Client: The target is tRNA-uridine aminocarboxypropyltransferase from Marinomonas.

Target sequence: MSSRCYCENCHFLSVMCVCPWRPKLATPLQILVLQDPKERRHAKNTVSLLSLALPSVRCIVIENEQIMVHTLESLDRIRWRLVFPSDNALSIESLPASDKRQIEGLIFLDATWRKAKKWYFSYAILQSFQSVCFSFAPAGEYRIRKSPSTQALSTLEACAYAIEQVSNNDMQPLRRFMQQAQQWQWRQQPSEHQHNTHTVLTDSRDSNDGKTNRD

Starting nanobody sequence: QWQLVESGGGLVQAGGSLRLSCTASGFTVSEVAMGWYRQTAGNEREWVAAITSNGRLTYADSVKGRFTISRDNAKNTVYLQMNSLKPEDTAVYYCAAAPGRYNRKTENNPYWGQGTPVTVSS

Predicted complex (target, then binder):
């Protein structure tokens, strides 16, 4: 019984199973998510949902630089793009059709903004990829936000938008799946609401503004 | 240097129409994605519509079927045709240009015009 408290298909706890809402989606793009270990345990992390909806998505937990380099070193710099708002980033909405046809893969950073920025500037291999950013996604808000605000894009939402811009595929079913899955899971996990409230609102955390985060 | 100048705003009754214009200088509108945002007092700017460099059109759900974005490359101008206007469409409308390959100083932020006010009376 204890060994079967998880769903065999979606790997959430059985009481948190999201399989009833799981869509069948596909994309010709290869999707690679580089995940901060801290984000894997975060209650609102969306990469597990993304991987369920798009089984071809690869998620690699980045514990150190050697894993980052090993994961990326074989990727074609001409056919892969990093989704990150670097100073040299090109707007994904402004890419010519020839560039969109050349793109075979997209790299996402599943981390806080502070951590993603630290990765980008610390690891030269990330800088070796041409970056793309978002200019008009959704409601004109800042793209690839690290903040837990309601205006920040999650990794799933960023992936949905990027796929739509590069391949013209409709990814609204992916966004709908996220909403349904989160609504279901939050109904069953009241302690996660307490955790989020405590983390965001303590005076010590405000004075430490992210320097005390594990990022 | 890039400049965007909006025009065509004004007062209109609900159900009416307006056409906004955005004339660009310093760059060619067909080479970058162009878009429209709107802002009501006390709120963040809300994306309304965009046309990509390839000519692909996208719209916010709140305006689909009522608004049309278009581009006139000869005039270096982007338009927003607004039909079936509602009081909820009252806002300052901003033209925006997305960064392209030459925009090394502007990360994730579009270039903005100064805005043109639109008021829809009930």
């Amino acid at each position: 019984m204890s060994s079967r408290c998880y769903c065999e298909n979606c790997h959430f706890l059985s009481v948190m199973c999201v399989c009833p809402w799981r869509p069948k989606l596909a994309t010709p793009l290869q999707i690679l998510v580089l995940q901060d270990p801290k984000e894997r345990r975060h209650a609102k992390n969306t990469v597990s949902l993304l991987s369920l909806a798009l089984p071809s998505v690869r998620c690699i937990v980045i514990e150190n630089e050697q894993i980052m380099v090993h994961t990326l070193e074989s990727l074609d710099r001409i056919r892969w793009r990093l989704v990150f708002p670097s100073d040299n980033a090109l707007s994904i909405e402004s890419l010519p059709a020839s560039d969109k046809r050349q793109i075979e893969g997209l790299i996402f950073l599943d981390a806080t903004w502070r951590k993603a920025k630290k990765w980008y500037f610390s690891y030269a291999i990330l800088q070796s990829f041409q970056s793309v950013c978002f200019s008009f996604a959704p409601a004109g808000e800042y793209r690839i936000r690290k903040s837990p605000s309601t205006q920040a894009l999650s990794t799933l939402e960023a992936c949905a938008y990027a796929i739509e811009q590069v391949s013209n595929n409709d990814m609204q079913p992916l966004r709908r799946f996220m909403q349904q899955a989160q609504q279901w899971q939050w109904r069953q996990q009241p302690s996660e609401h307490q955790h989020n409230t405590h983390t965001v609102l303590t005076d010590s955390r405000d004075s430490n503004d992210g320097k005390t985060n594990r990022d | 240097q890039w400049q965007l100048v909006e025009s065509g705003g004004g007062l209109v009754q609900a159900g009416g129409s307006l056409r906004l214009s955005c004339t660009a200088s310093g760059f060619t509108v067909s080479e970058v994605a162009m878009g429209w945002y709107r802002q009501t007092a006390g709120n963040e700017r809300e994306w309304v519509a965009a046309i990509t460099s390839n000519g692909r059109l996208t719209y916010a759900d709140s305006v689909k079927g009522r608004f049309t974005i278009s581009r006139d490359n000869a005039k270096n101008t982007v338009y927003l045709q607004m039909n079936s206007l509602k009081p909820e469409d009252t806002a300052v409308y901003y033209c925006a240009a997305a960064p392209g390959r030459y925009n090394r100083k502007t990360e994730n932020n579009p270039y903005w015009g100064q805005g043109t006010p639109v008021t829809v009376s009930s």

Consultant: All structures and binding changes here are computed predictions, not laboratory measurements.

Client: Numbering each chain sequentially, what does Thr52Arg in the binder's CDR2 do?

Consultant: Predicted affinity decreases. Thr52 only grazes the target's Glu93 and Gln165, and with arginine the binder cannot be placed reliably. A positive charge near a glutamate looks attractive, but there may be too little room for so long a side chain. The starting design remains the running best.

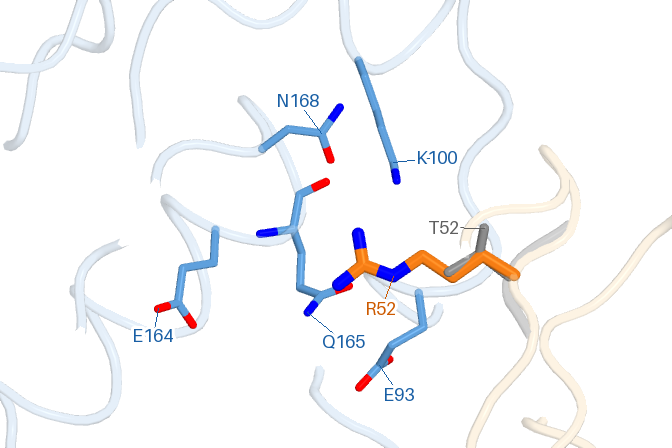
Thr52Arg is overlaid on the earlier pose, with the old side chain gray, the new one orange, and target residues including Glu93 and Gln165 blue. In every panel, a dashed line is a polar contact in that particular model; a bond that most other predictions lack is treated as absent in the text.

Client: What about Asn54His in CDR2 together with Arg104Tyr in CDR3?

Consultant: The pair is predicted to be harmful. Asn54 lightly touches the target's Leu95, Ala97 and Lys100, while Arg104 just reaches its Asp87 and Asn88. The mutant has no dependable pose, so I cannot say which substitution is responsible.

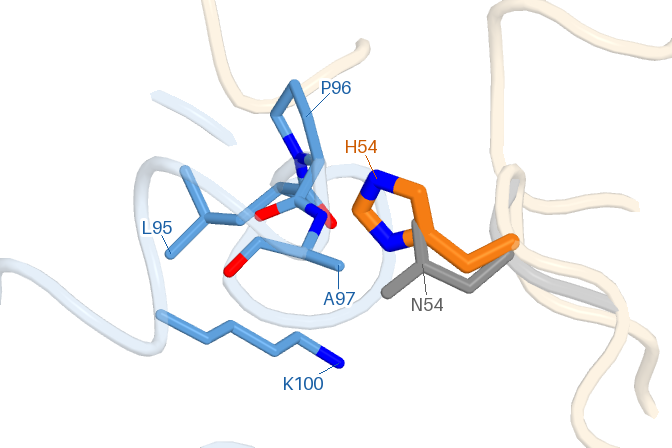
Asn54His is overlaid on the earlier pose beside target Leu95, Ala97 and Lys100.

Client: How does Val32Tyr in CDR1 fare?

Consultant: It lowers predicted affinity. Valine has only marginal contact with the target's Ser94, and the mutant's placement is uncertain. The contacts do not explain the loss.

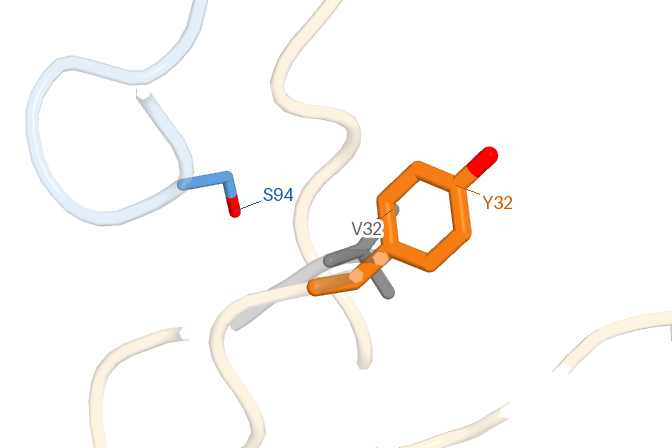
Val32Tyr is shown with target Ser94.

Client: Suppose CDR2 takes both Thr52Lys and Arg56Tyr.

Consultant: Predicted affinity falls. Thr52 sits at the edge of the target's Glu93 and Gln165, and Arg56 brushes its Glu164, Gln165 and Asn168. No trustworthy pose emerges for the mutant. Both mutants with a long, positive residue at 52 lose ground, which suggests crowding, although the tyrosine could also contribute here.

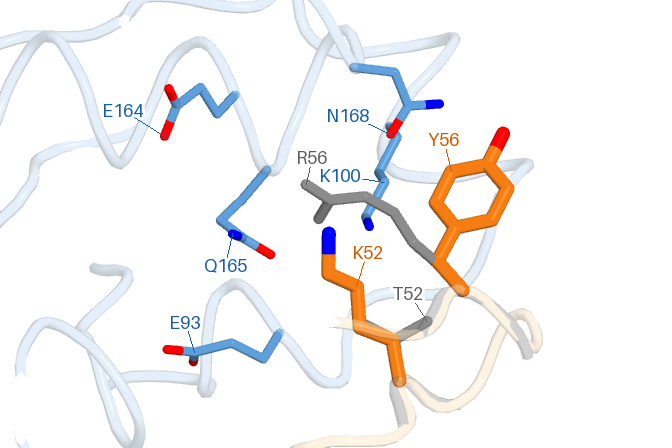
Thr52Lys and Arg56Tyr are overlaid on the earlier pose near target Glu93, Glu164 and Gln165.

Client: And Gly35Met in CDR1?

Consultant: That is predicted to be harmful. Gly35 lies just within reach of the target's Phe136, whose ring is already surrounded by the binder's Ala33, Tyr37, Trp47, Ala50, Ala96 and Ala98. The mutant's binding mode is unresolved. Methionine often suits an aromatic neighbor, but here it may fill the space the ring needs.

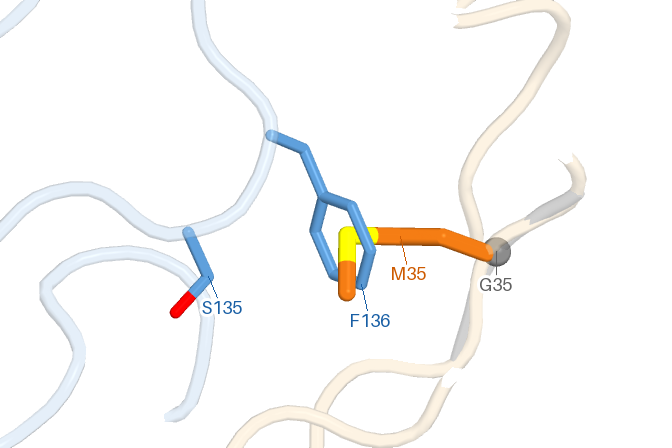
Gly35Met is overlaid on the earlier pose next to target Ser135 and Phe136.

Client: What happens with Asn54Thr in CDR2?

Consultant: Predicted affinity increases. Where asparagine only skimmed the target's Leu95, Ala97 and Lys100, threonine rests against Ala97. Its methyl group plausibly matches that small nonpolar side chain better than an amide does. This mutant becomes the running best.

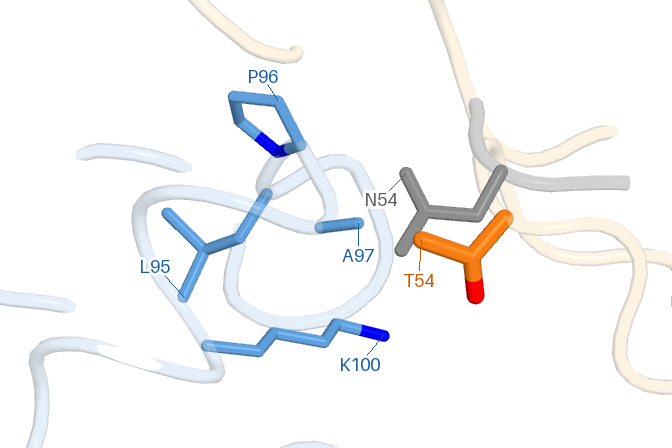
Asn54Thr is shown with target Leu95, Pro96, Ala97 and Lys100.

Client: On that background, what about Met34Asp, Thr54Ile and Arg101Asn, one in each CDR?

Consultant: Together they decrease predicted affinity, so Thr54 stays. Isoleucine loses the packing against the target's Ala97 and merely brushes its Lys100 and Asn168. Binder position 34 remains in faint contact with target Phe136. Arg101 grazed target Leu90 and Pro96, whereas Asn101 grazes only Leu90. The lost packing may matter, as may a charge at 34, which usually points into a nanobody's core, but the effects cannot be separated.

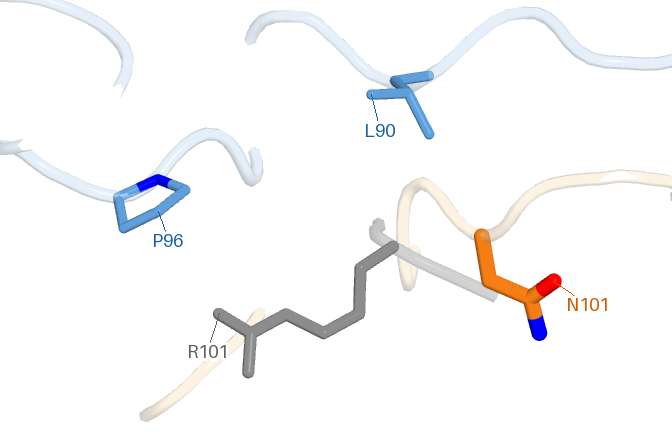
Arg101Asn is shown with target Leu90 and Pro96.

Client: What does Gly100Glu do in CDR3?

Consultant: It is predicted to be harmful. Glycine makes slight contact with the target's Leu90 and Ser94, and the glutamate mutant has no reliable placement. One possible reason is the cost of stripping water from a carboxylate beside a leucine.

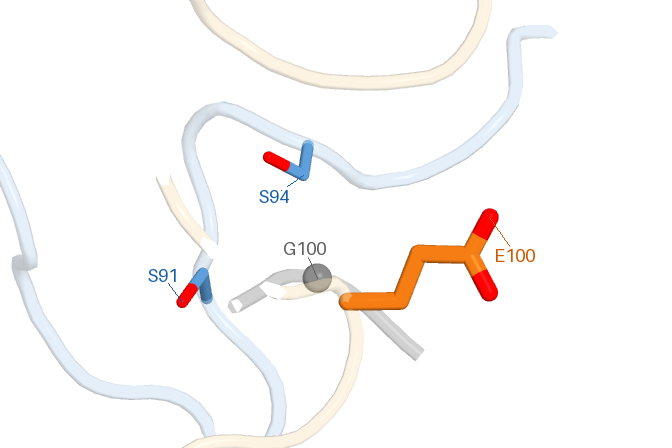
Gly100Glu is shown with target Ser91 and Ser94.

Client: And Gly100Leu at the same position?

Consultant: This one is predicted to be helpful and joins the running best. Leucine nestles against the target's Leu90, Ser94, Leu95 and Pro96, and its backbone hydrogen-bonds to that of target Ser91. It appears to cover a largely nonpolar patch that glycine left open. The pose also shifts, with binder Thr54 gaining a hydrogen bond to target Lys100 and binder Tyr102 meeting target Cys133.

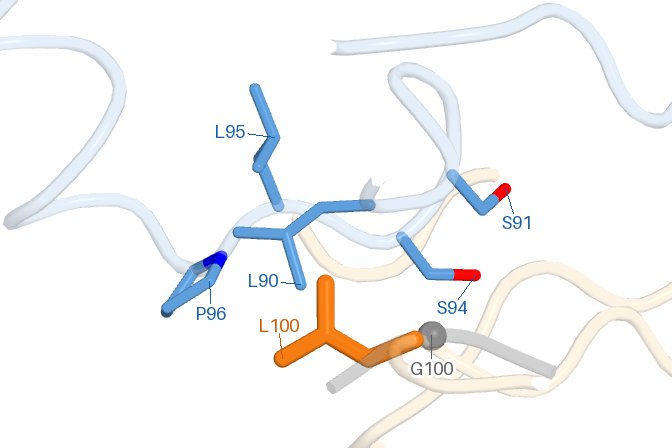
Gly100Leu is shown with target Leu90, Ser91, Ser94, Leu95 and Pro96.

Client: How does Ala33His in CDR1 compare with that design?

Consultant: Predicted affinity decreases sharply. Ala33 fits against the target's Glu93 and Phe136, and its backbone hydrogen-bonds to target Ser94. With histidine, no convincing complex is modelled. A space suited to a methyl group probably cannot accept an imidazole ring.

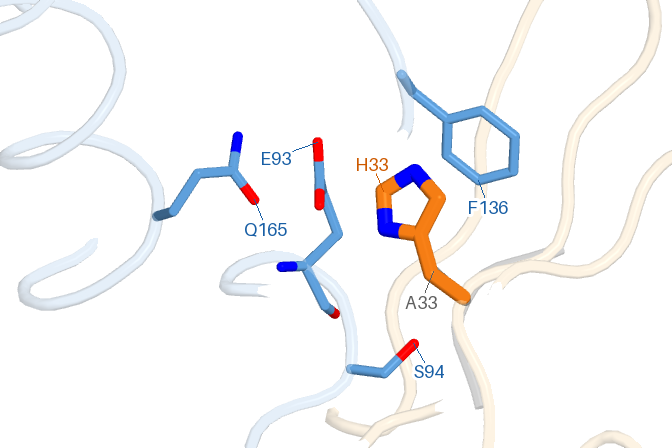
Ala33His is overlaid on the earlier pose among target Glu93, Ser94 and Phe136.

Client: What about Arg56Val in CDR2?

Consultant: It is predicted to be harmless, with no clear gain. In the running best, arginine lies against the target's Glu164 and hydrogen-bonds to its backbone. Valine leans on target Asn168 instead, so one contact may compensate for the other. Arg56 is kept.

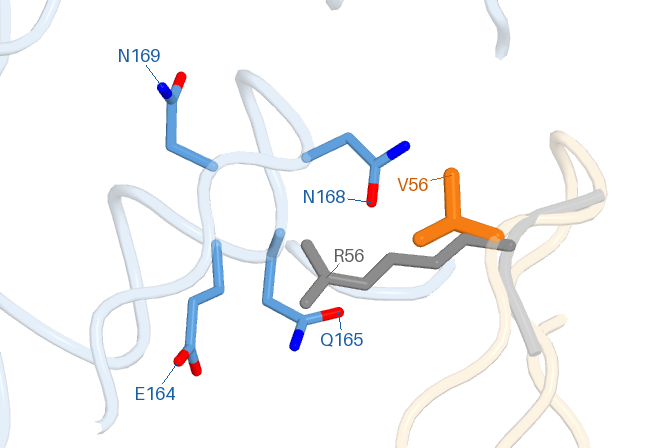
Arg56Val is shown with target Glu164, Gln165 and Asn168.

Client: What comes of combining Ser53Thr in CDR2 with Pro110Leu in CDR3?

Consultant: Predicted affinity rises, and both are carried forward. Like serine, Thr53 hydrogen-bonds to the backbone of the target's Glu93 and Leu95 and packs against its Ser94, but the hydrogen bond to Ser94's backbone disappears. Leu110 contacts target Phe136, as proline did, and binder Tyr102 loses its packing with target Cys133. These contacts do not account for the gain. Leucine might fit the ring more closely, but neither substitution appears alone.

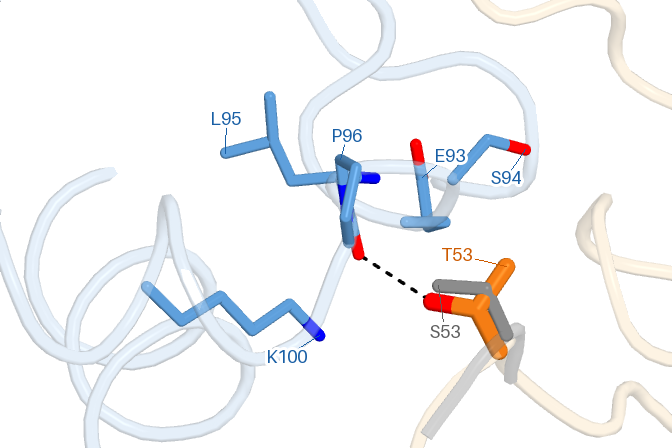
Ser53Thr is shown with target Glu93, Ser94 and Leu95.

Client: And Thr53Val in CDR2 with Tyr102Arg and Asn109Gly in CDR3?

Consultant: The trio is predicted to be helpful and gives the new running best. Val53 keeps the backbone hydrogen bond with the target's Glu93 and the packing against its Ser94, though the bond to target Leu95 goes with the hydroxyl. Tyr102 hardly reached the target's Asp87 and Ala89, whereas Arg102 lies against Asp87, where opposite charges may help. Gly109 gives up asparagine's contact with target Ile144, and the binder's framework Tyr37 regains a hydrogen bond to target Ser135's backbone, also present at the start. The credit belongs to the set.

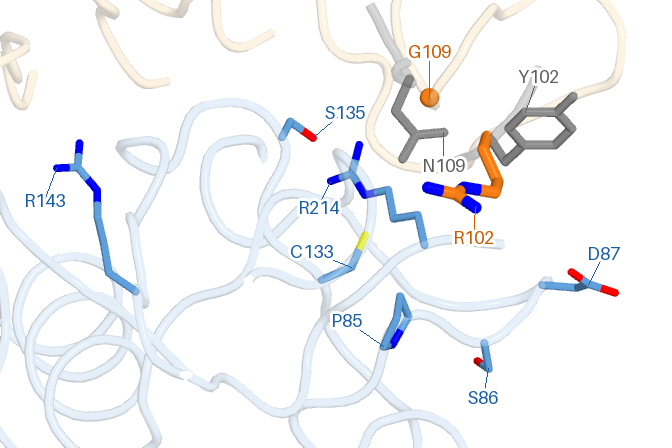
Tyr102Arg and Asn109Gly are shown with target residues including Asp87, Cys133 and Ser135.

Client: What if Ala33Val in CDR1 accompanies Val53Ala in CDR2?

Consultant: There is a large decrease in predicted affinity. Ala33 was tucked against the target's Glu93, Ser94 and Phe136, with Val53 also holding Glu93 and Ser94. The mutant cannot be positioned with confidence. Crowding at 33 would agree with the histidine result, though trimming 53 may cost packing too.

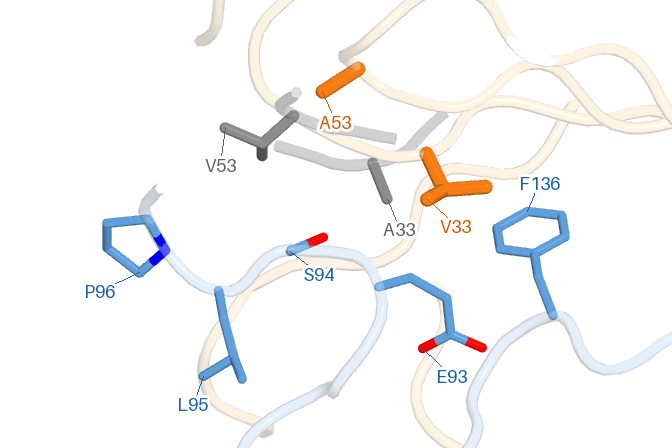
Ala33Val and Val53Ala are shown with target Glu93, Ser94 and Phe136.

Client: How does Leu100Gln in CDR3 turn out?

Consultant: It is predicted to be harmful. Glutamine preserves the backbone hydrogen bond with the target's Ser91 but loses the packing against its Leu90, Ser94, Leu95 and Pro96. Binder Arg101 gains packing and a hydrogen bond with target Asn88, and binder Arg102 a backbone bond with target Ala89, yet these do not make up the difference. That points to leucine's nonpolar side chain as the valuable part.

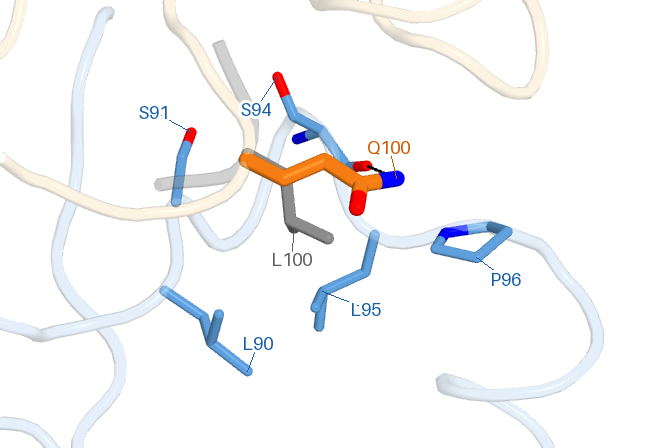
Leu100Gln is shown with target Leu90, Ser91, Ser94, Leu95 and Pro96.

Client: What about two prolines in CDR3, Leu100Pro and Arg102Pro?

Consultant: Predicted affinity goes down. Pro100 retains the backbone bond with the target's Ser91 but none of leucine's packing. Pro102 lets go of target Asp87 and only skims Ala89, while binder Arg101 gains a hydrogen bond to target Asn88's backbone. Proline is nonpolar but probably lacks leucine's reach, and either proline could also constrain the loop unfavorably.

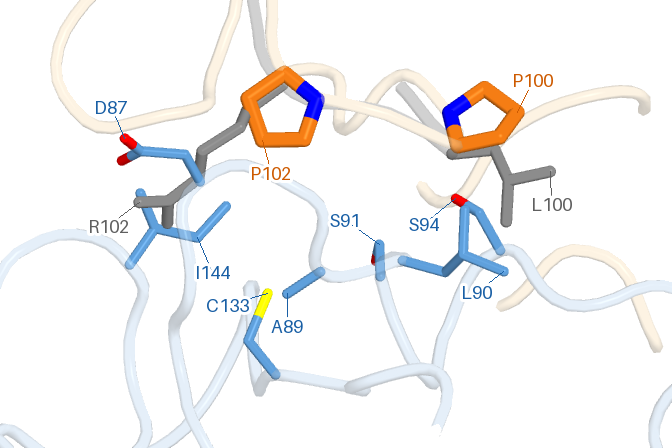
Leu100Pro and Arg102Pro are shown with target Asp87, Ala89, Leu90 and Ser91.

Client: And Ala33Arg in CDR1 with Arg56His in CDR2?

Consultant: That pair is predicted to be very harmful. Beforehand, Ala33 sits against the target's Glu93, Ser94 and Phe136, and Arg56 forms a salt bridge with its Glu164. Afterward, there is no credible pose to read. Since 56 tolerated valine earlier and every mutant enlarging 33 fares much worse, bulk at 33 is the likelier cause, though it is not isolated here.

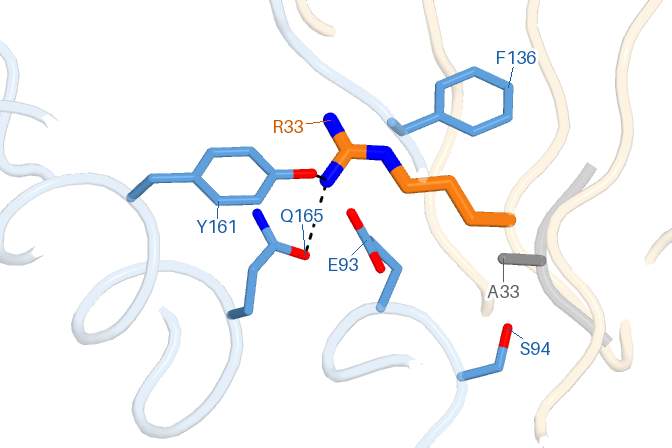
Ala33Arg is shown with target residues including Glu93, Ser94 and Phe136.

Client: Which design ranks highest overall?

Consultant: It is the one that differs from the start by Ser53Val, Asn54Thr, Gly100Leu, Tyr102Arg, Asn109Gly and Pro110Leu. Its predicted affinity is far higher, and its interface is modelled with confidence.

Its sequence is: QWQLVESGGGLVQAGGSLRLSCTASGFTVSEVAMGWYRQTAGNEREWVAAITVTGRLTYADSVKGRFTISRDNAKNTVYLQMNSLKPEDTAVYYCAAAPLRRNRKTENGLYWGQGTPVTVSS

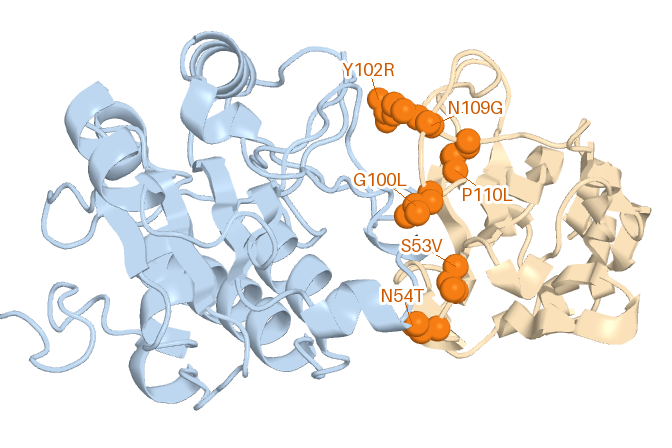
The whole final complex has the target in pale blue, the binder in pale orange, and side chains that differ from the start as orange spheres.

Client: So what does this target want from a binder?

Consultant: The predictions favor a pocket around the target's Phe136, built from the binder's small Ala33, Ala50, Ala96 and Ala98, aromatic Tyr37 and Trp47, and nonpolar Leu110. They also favor leucine at binder position 100, covering the target's Leu90, Ser94, Leu95 and Pro96, and threonine at 54, meeting its Ala97 and Lys100. Those two choices have support from single substitutions. Backbone hydrogen bonds from binder positions 33, 53, 98 and 100 hold the target's Ser91, Glu93 and Ser94.

Around that core, the binder's Arg102 and Arg56 face the target's acidic Asp87 and Glu164, although valine at 56 does about as well. Val53, Arg102, Gly109 and Leu110 are supported only in combinations.

The predictions argue against glutamate or glutamine at binder position 100, the paired prolines in CDR3, and long positive side chains at 52. They favor leaving room for the target's Phe136, with glycine at binder position 35 and, above all, nothing larger than alanine at 33.